# Side-chain swaps in a minibinder against a fimbrial operon regulator

The target is a fimbrial operon regulator from Enterobacterales.

Target sequence: MEINNFSLNFEYISERKIFCHSIGYELFLLRQRNSMTGAELGKLLNISQQQISRYERGINKIPIDILFHILNIFDISISDFFEKVSKRVITLKYKIKYDSDNNIPFFENII

Starting binder: PTEEELDAGFSKLPGRKIAEKFNELLDRAENGEGPNKVDFGQLDADETFYPVFVDALKEFLAQQ

In silico complex, binder last:
């Protein structure tokens, strides 16, 4: 009975979902900045371009070893990468607050 | 938060703390023994680093 009460965990899940989405989106920007297609990155990592897309959209959780490999391919440090992720999370939290106040379901439309 | 606040410390502390956690996990993946050993392929980035990110934000805010 209690495990079906979705309202108790909604705020925490939303915040972690924003973090996961932000990781993926920063990877997407990094790949685009380097003029690399999802298919090309997938070939370097030996995974499908569909899986690259799912990581970039935050649909699939990305393993740390895959993330580390991608950052090495693009020559960016863990620290610099997560600095950008942190900025994005905070920015999205402000957008979600504004959309909630205006009764607009913004969060689901970013992905 | 202003763009300056985001750049000057609000994002840098989480970035640094996550890098420290990553280096700890890398050391355990390469040098860990028994229950201390880590399998990088079994750890998800969001689940592993989200708590570190939250704790770093709390630490930064407590210093303001």
């Amino acid at each position: 009975m209690e495990i079906n009460n979705f309202s108790l965990n909604f705020e925490y899940i939303s915040e972690r979902k924003i973090f996961c989405h932000s990781i993926g989106y920063e990877l997407f920007l990094l790949r685009q900045r380097n003029s690399m297609t999802g298919a090309e990155l997938g070939k370097l990592l030996n995974i499908s371009q569909q899986q690259i897309s799912r990581y970039e959209r935050g649909i699939n959780k990305i393993p740390i070893d895959i993330l580390f490999h991608i950052l090495n391919i693009f020559d960016i440090s863990i620290s610099d990468f997560f600095e950008k992720v942190s900025k994005r999370v905070i920015t999205l939290k402000y957008k979600i607050k504004y959309d909630s106040d205006n009764n607009i379901p913004f969060f689901e439309n970013i992905i | 938060p202003t763009e300056e606040e985001l750049d000057a410390g609000f994002s840098k502390l989480p970035g640094r703390k996550i890098a420290e956690k990553f280096n700890e996990l890398l050391d355990r993946a390469e040098n860990g023994e028994g229950p201390n050993k880590v399998d990088f392929g079994q750890l998800d980035a969001d689940e592993t680093f989200y708590p570190v990110f939250v704790d770093a934000l709390k630490e930064f805010l407590a210093q303001q």

However plausible they look, the structures and binding effects below are computed, not measured.

## F10I and Y50N

Do F10I and Y50N affect how the binder binds the target?

Prediction: They seem to, with modelled binding weakening sharply. In the starting binder, Phe10 rests on target Ile90, while Tyr50 lies against target Tyr12, Glu15, Arg16 and Phe19 and hydrogen-bonds to Glu15. The mutant cannot be placed reliably. Losing aromatic surface from both helices is a plausible cause.

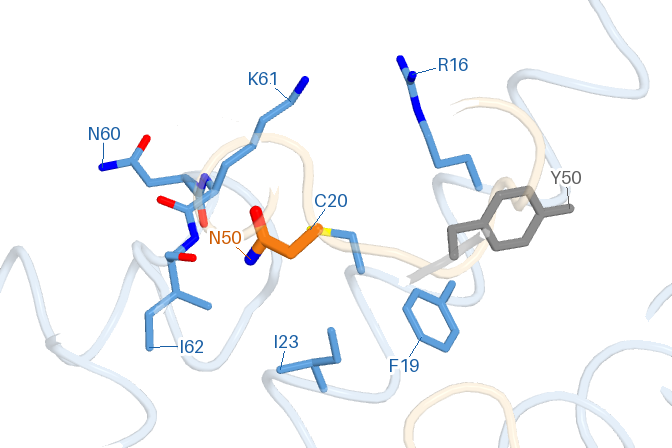
Y50N overlaid on the earlier pose, with the old side chain gray, the new one orange and target residues, including Arg16 and Phe19, blue. Throughout, dashed lines are the polar contacts of just the one model drawn; a bond that most other predictions lack is treated as absent in the text.

## G15R and L25Q

Would G15R and L25Q hurt how this binder sticks?

Prediction: Yes, they are expected to hurt badly. Binder Gly15 grazes target Ser79, Phe82, Glu83 and Ser86, and binder Leu25 brushes target Ile64. No dependable complex emerges afterward. Arginine may not fit where glycine sits, and glutamine brings a polar group toward a hydrophobic neighbor.

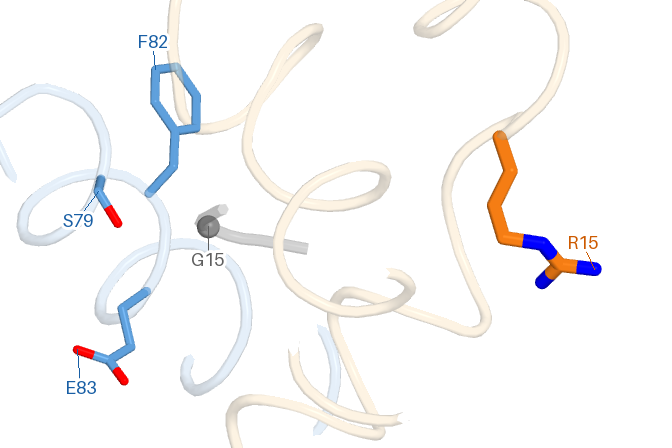
G15R overlaid on the earlier pose near target Ser79, Phe82 and Glu83.

## A19V and E47A

Is binding diminished in the mutant with A19V and E47A?

Prediction: Yes, predicted binding is greatly diminished, and the pose is uncertain. Binder Ala19 nestles against target Ile78 and Ser79, where branched valine may be too bulky. Alanine at binder position 47 also cannot keep the glutamate's salt bridge to target Lys61.

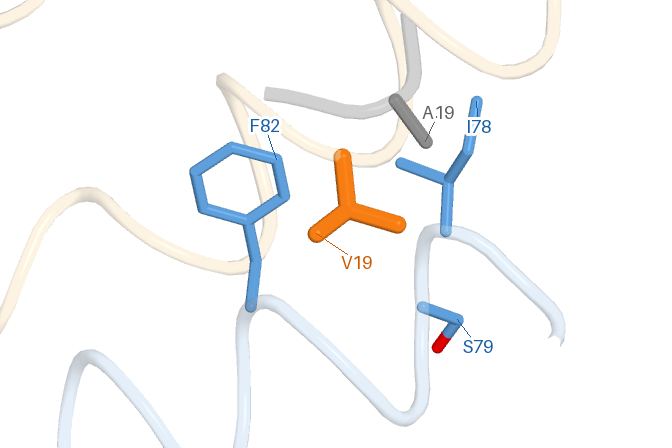
A19V beside target Ile78, Ser79 and Phe82.

## F40L and D44N

Should I prioritize F40L with D44N when choosing binders to make?

Prediction: Yes, computed binding rises, and both swaps carry forward. In the binder's loop, Leu40 keeps phenylalanine's contacts with target Ile64 and Asp65 and adds backbone hydrogen bonds to them. Binder Asn44 touches target Lys61, as the aspartate does. The smaller leucine may let the loop settle closer, though neither swap is tested alone.

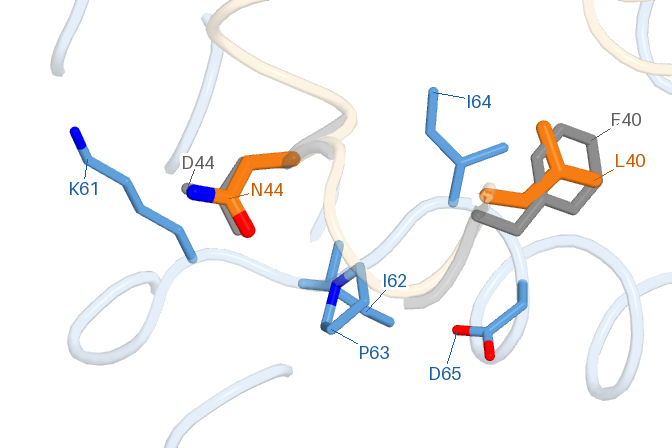
F40L and D44N along target Lys61 through Asp65.

## P1V and P14Q

Can you tell me whether P1V and P14Q affect binding?

Prediction: They seem to, as modelled binding falls far below the best design so far. Beforehand, binder Pro1 touches target Phe107 and binder Pro14 touches target Ser86. The mutant has no trustworthy placement. Glutamine may be too long for position 14, but the contacts do not settle the cause.

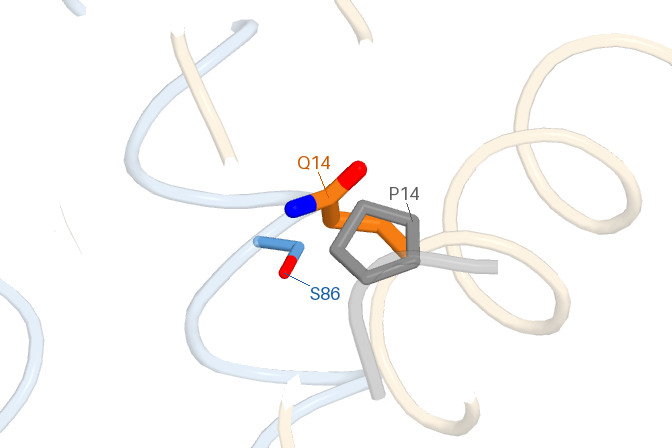
P14Q beside target Ser86.

## K12Y and L43Y

Would K12Y and L43Y hurt the binder's hold?

Prediction: Yes, a large loss is predicted, with no reliable pose. Binder Lys12 lies against target Glu83, and binder Leu43 meets target Ile64 through both packing and a backbone hydrogen bond. The tyrosines remove a positive charge near the glutamate and may push the loop out of alignment.

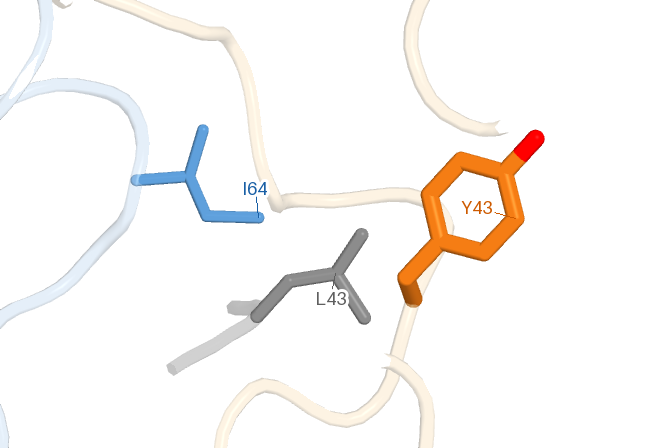
L43Y overlaid on the earlier pose near target Ile64.

## L43F and N44W

Is binding diminished with L43F and N44W?

Prediction: Yes, severely in the model, which cannot position the mutant with confidence. Large rings replace binder Leu43, on target Ile64, and binder Asn44, on target Lys61. Together with the L43Y mutant, this suggests that this stretch of loop has little room for aromatics.

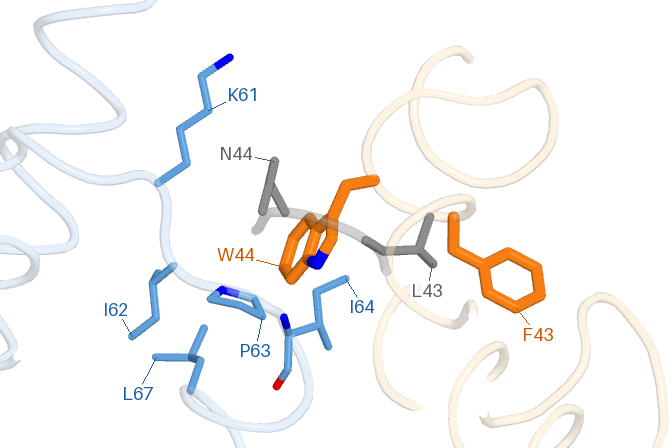
L43F and N44W overlaid on the earlier pose near target Lys61, Pro63 and Ile64.

## D46W and V54W

Should I put D46W with V54W high on my list?

Prediction: No, computed binding falls steeply. Binder Trp46 retains the aspartate's contacts with target Cys20 and Lys61 and reaches Gly58 and Asn60. Binder Trp54, unlike valine, engages target Glu15, Val89 and Lys93, hydrogen-bonding to Glu15.

Elsewhere, binder Ala19 loses target Ser79, binder Phe22 loses target Ile78, and the backbone bond to target Ile64 shifts from binder Leu40 to Gly41. The tryptophans may gain their contacts by levering the binder out of its seat.

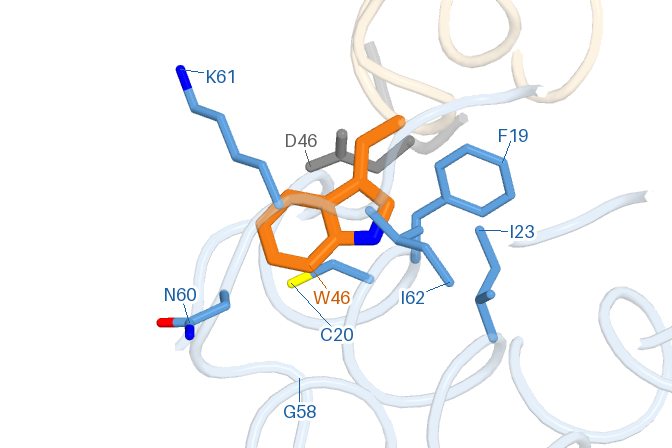
D46W among target Cys20, Gly58, Asn60 and Lys61.

## L40M and Y50R

Do L40M and Y50R make a difference to binding?

Prediction: They seem to, leaving expected binding much weaker and the pose unresolved. Binder Leu40 sits on target Ile64 and Asp65, where flexible methionine might fit less snugly. Binder Tyr50 covers target Glu15, Arg16 and Phe19. Arginine could pair with that glutamate, but it gives up the ring and may repel target Arg16.

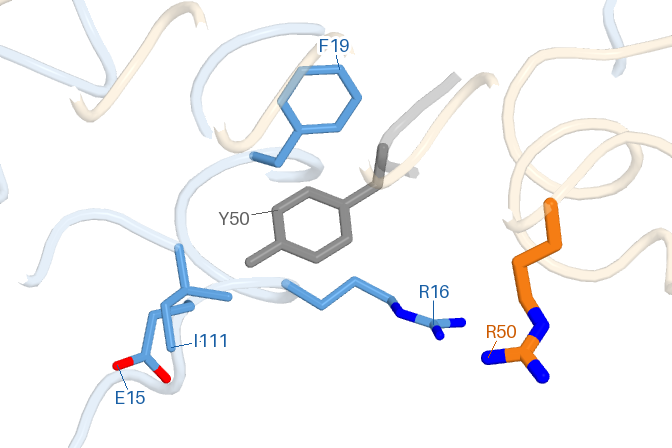
Y50R overlaid on the earlier pose near target Glu15, Arg16 and Phe19.

## T48L and V54R

Would T48L and V54R hurt binding?

Prediction: Yes, they are predicted to hurt. Binder Leu48 touches target Ile64 as threonine does, and Arg54 only skims target Glu15, where valine has no steady contact. Binder Leu40 loses its packing and backbone bond with target Ile64, so the larger Leu48 may be crowding the loop away.

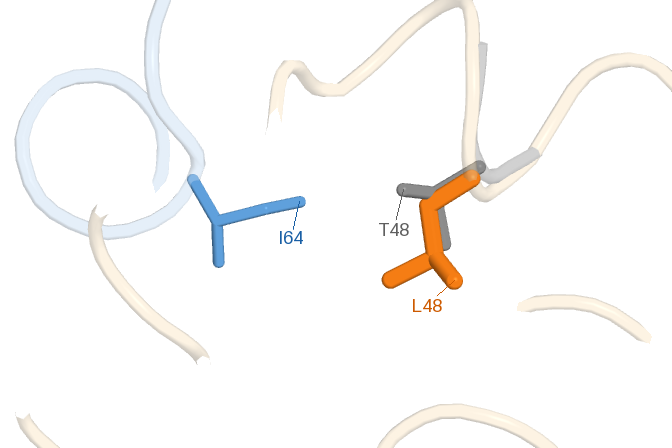
T48L beside target Ile64.

## A45W and F49D

Is binding diminished in the A45W and F49D mutant?

Prediction: Yes, computed binding is heavily diminished, and no convincing complex forms. Binder Phe49 sits among target Phe19, Ile64 and Phe82, a greasy site ill suited to charged aspartate. Tryptophan may also disturb the backbone hydrogen bond between binder Ala45 and target Ile62.

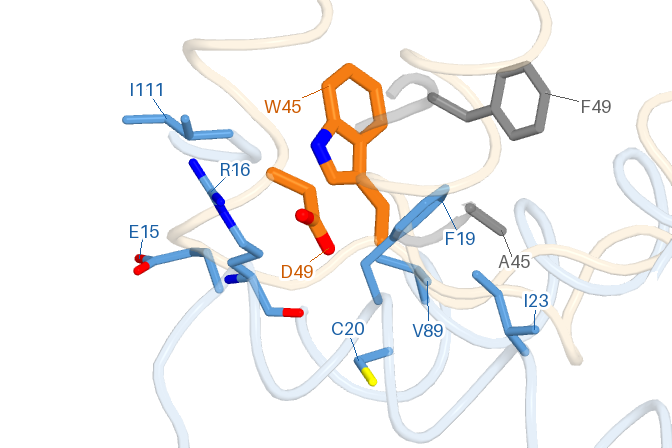
A45W and F49D overlaid on the earlier pose near target Phe19, Cys20 and Ile23.

## S11L and I18L

Do S11L and I18L deserve priority?

Prediction: No, modelled binding drops a long way, and the placement is doubtful. Binder Ser11 lies against target Glu83 and Lys87, charged neighbors that probably suit leucine poorly. Binder Ile18 meets target Phe82, where even moving the side chain's branch point could spoil the fit.

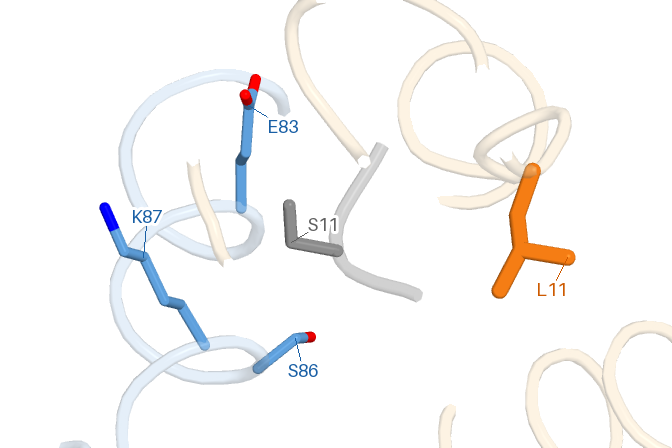
S11L overlaid on the earlier pose near target Glu83, Ser86 and Lys87.

## N44I and F53I

Can you tell me whether N44I and F53I change binding?

Prediction: They seem to, with far weaker predicted binding and no secure pose. Binder Asn44 offers a polar group beside target Lys61, and binder Phe53 spans target Phe19, Ser86 and Val89. Isoleucine has neither the amide's polarity nor the ring's reach, and either loss could matter.

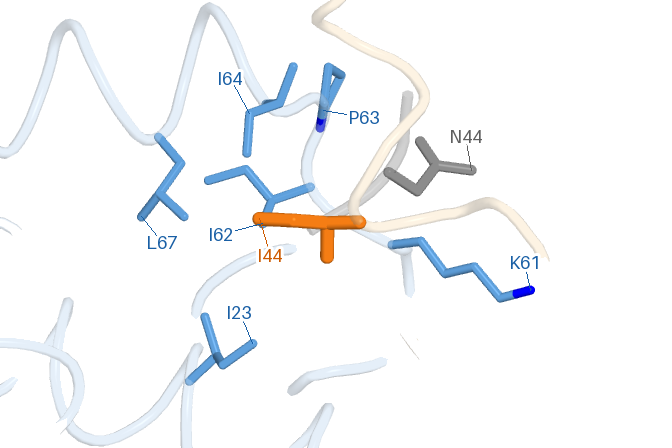
N44I near target Lys61, Ile62 and Pro63.

## P14A and V54I

Would P14A and V54I hurt how the binder sticks?

Prediction: No, they are actually expected to help, and both join the best design so far. Binder Ala14 touches target Ser86 more lightly than proline does, Ile54 just reaches target Glu15, and binder Leu40 loses its backbone bond to target Asp65. These contacts do not explain the gain. Replacing proline may steady the first helix.

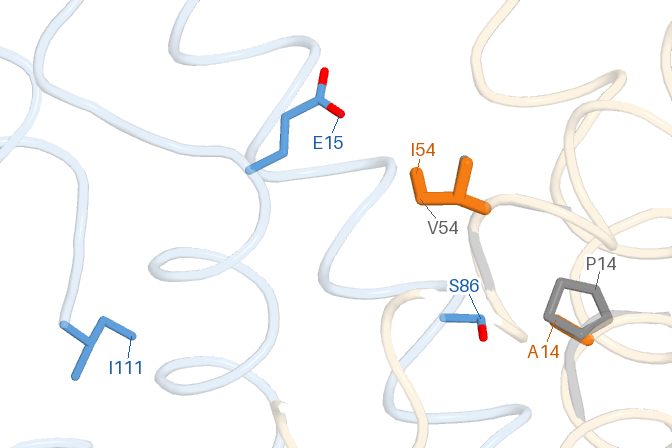
P14A and V54I with target Glu15, Ser86 and Ile111.

## L40K and F53I

Is binding diminished by L40K with F53I?

Prediction: Yes, modelled binding is greatly diminished. Binder Lys40 still touches target Ile64 and Asp65 but lacks leucine's backbone bond to Ile64. Binder Ile53 keeps target Phe19 while losing Ser86 and Val89. Both mutants carrying F53I fare badly, which suggests the ring matters, although neither isolates it.

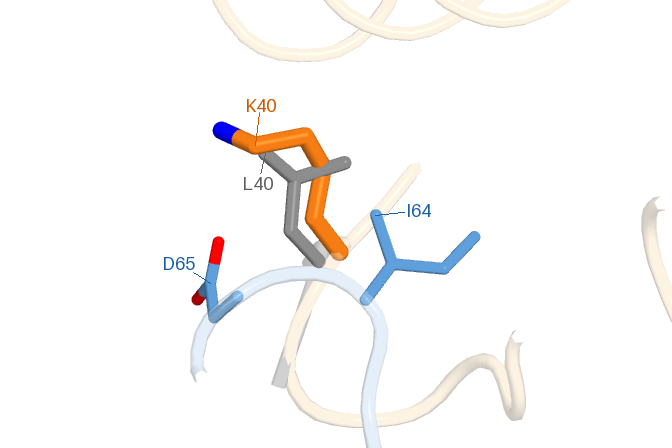
L40K beside target Ile64 and Asp65.

## D7I and L57E

Should I prioritize a binder with D7I and L57E?

Prediction: Yes, predicted binding rises, and both swaps are kept. Binder Asp7 leans on target Lys87, whereas Ile7 finds a hydrophobic partner in target Ile90. Binder Leu57 has no lasting target contact, but Glu57 forms a salt bridge with target Lys93. Either pairing, or both, could account for the gain.

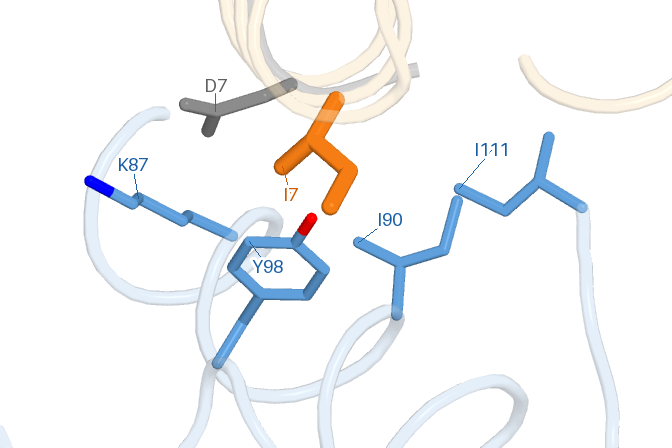
D7I near target Lys87 and Ile90.

## E4I and S11N

Do E4I and S11N affect binding?

Prediction: They don't appear to. Computed binding is about the same, so neither is kept. Binder position 4 makes no steady target contact either way. Binder Asn11 preserves serine's hydrogen bond to the backbone of target Lys87 and adds one to Ser86. New salt bridges elsewhere may be offset by lost packing at binder Ile18 and Phe22.

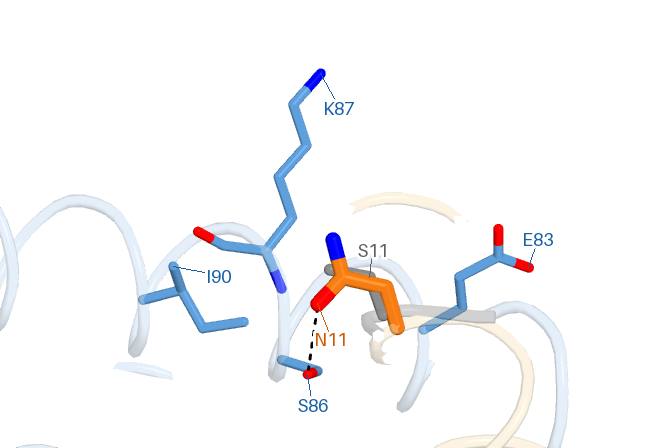
S11N near target Ser86 and Lys87.

## What does this target want from a binder?

The best design overall carries D7I, P14A, F40L, D44N, V54I and L57E, and is predicted to bind far better than the start.

Its sequence: PTEEELIAGFSKLAGRKIAEKFNELLDRAENGEGPNKVDLGQLNADETFYPVFIDAEKEFLAQQ

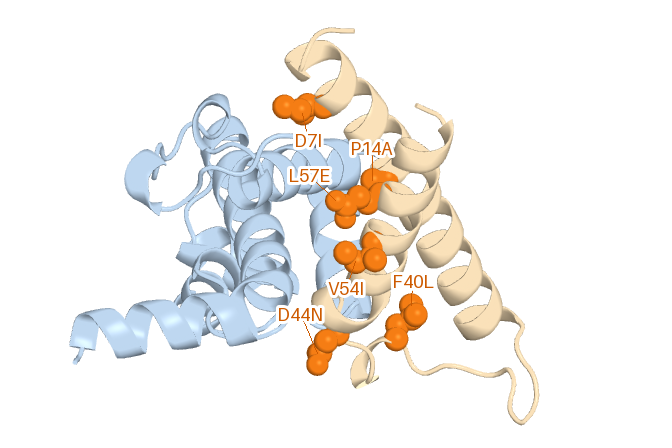
The whole final complex, with the target pale blue, the binder pale orange and side chains that differ from the start as orange spheres.

The predictions favor a hydrophobic center, with binder Ile18, Phe22, Phe49 and Phe53 covering target Phe19, Ile64, Phe68, Ile78, Phe82 and Val89. Binder Ile7 and Phe10 extend that cover to target Ile90, and binder Tyr50 supplies a ring for target Phe19 and a hydrogen bond to Glu15.

They also favor backbone pairing, from binder Leu40 and Leu43 to target Ile64 and from binder Ala45 to target Ile62. Glutamates at binder positions 47 and 57 complement target Lys61 and Lys93. Small residues appear to suit binder positions 14, 15 and 19, and a compact polar one suits position 11.

The predictions disfavor large rings at binder positions 43 to 46, charge in the hydrophobic center, and replacing the aromatics at positions 10, 49, 50 and 53. Because the swaps come in pairs, each single-position preference remains an inference.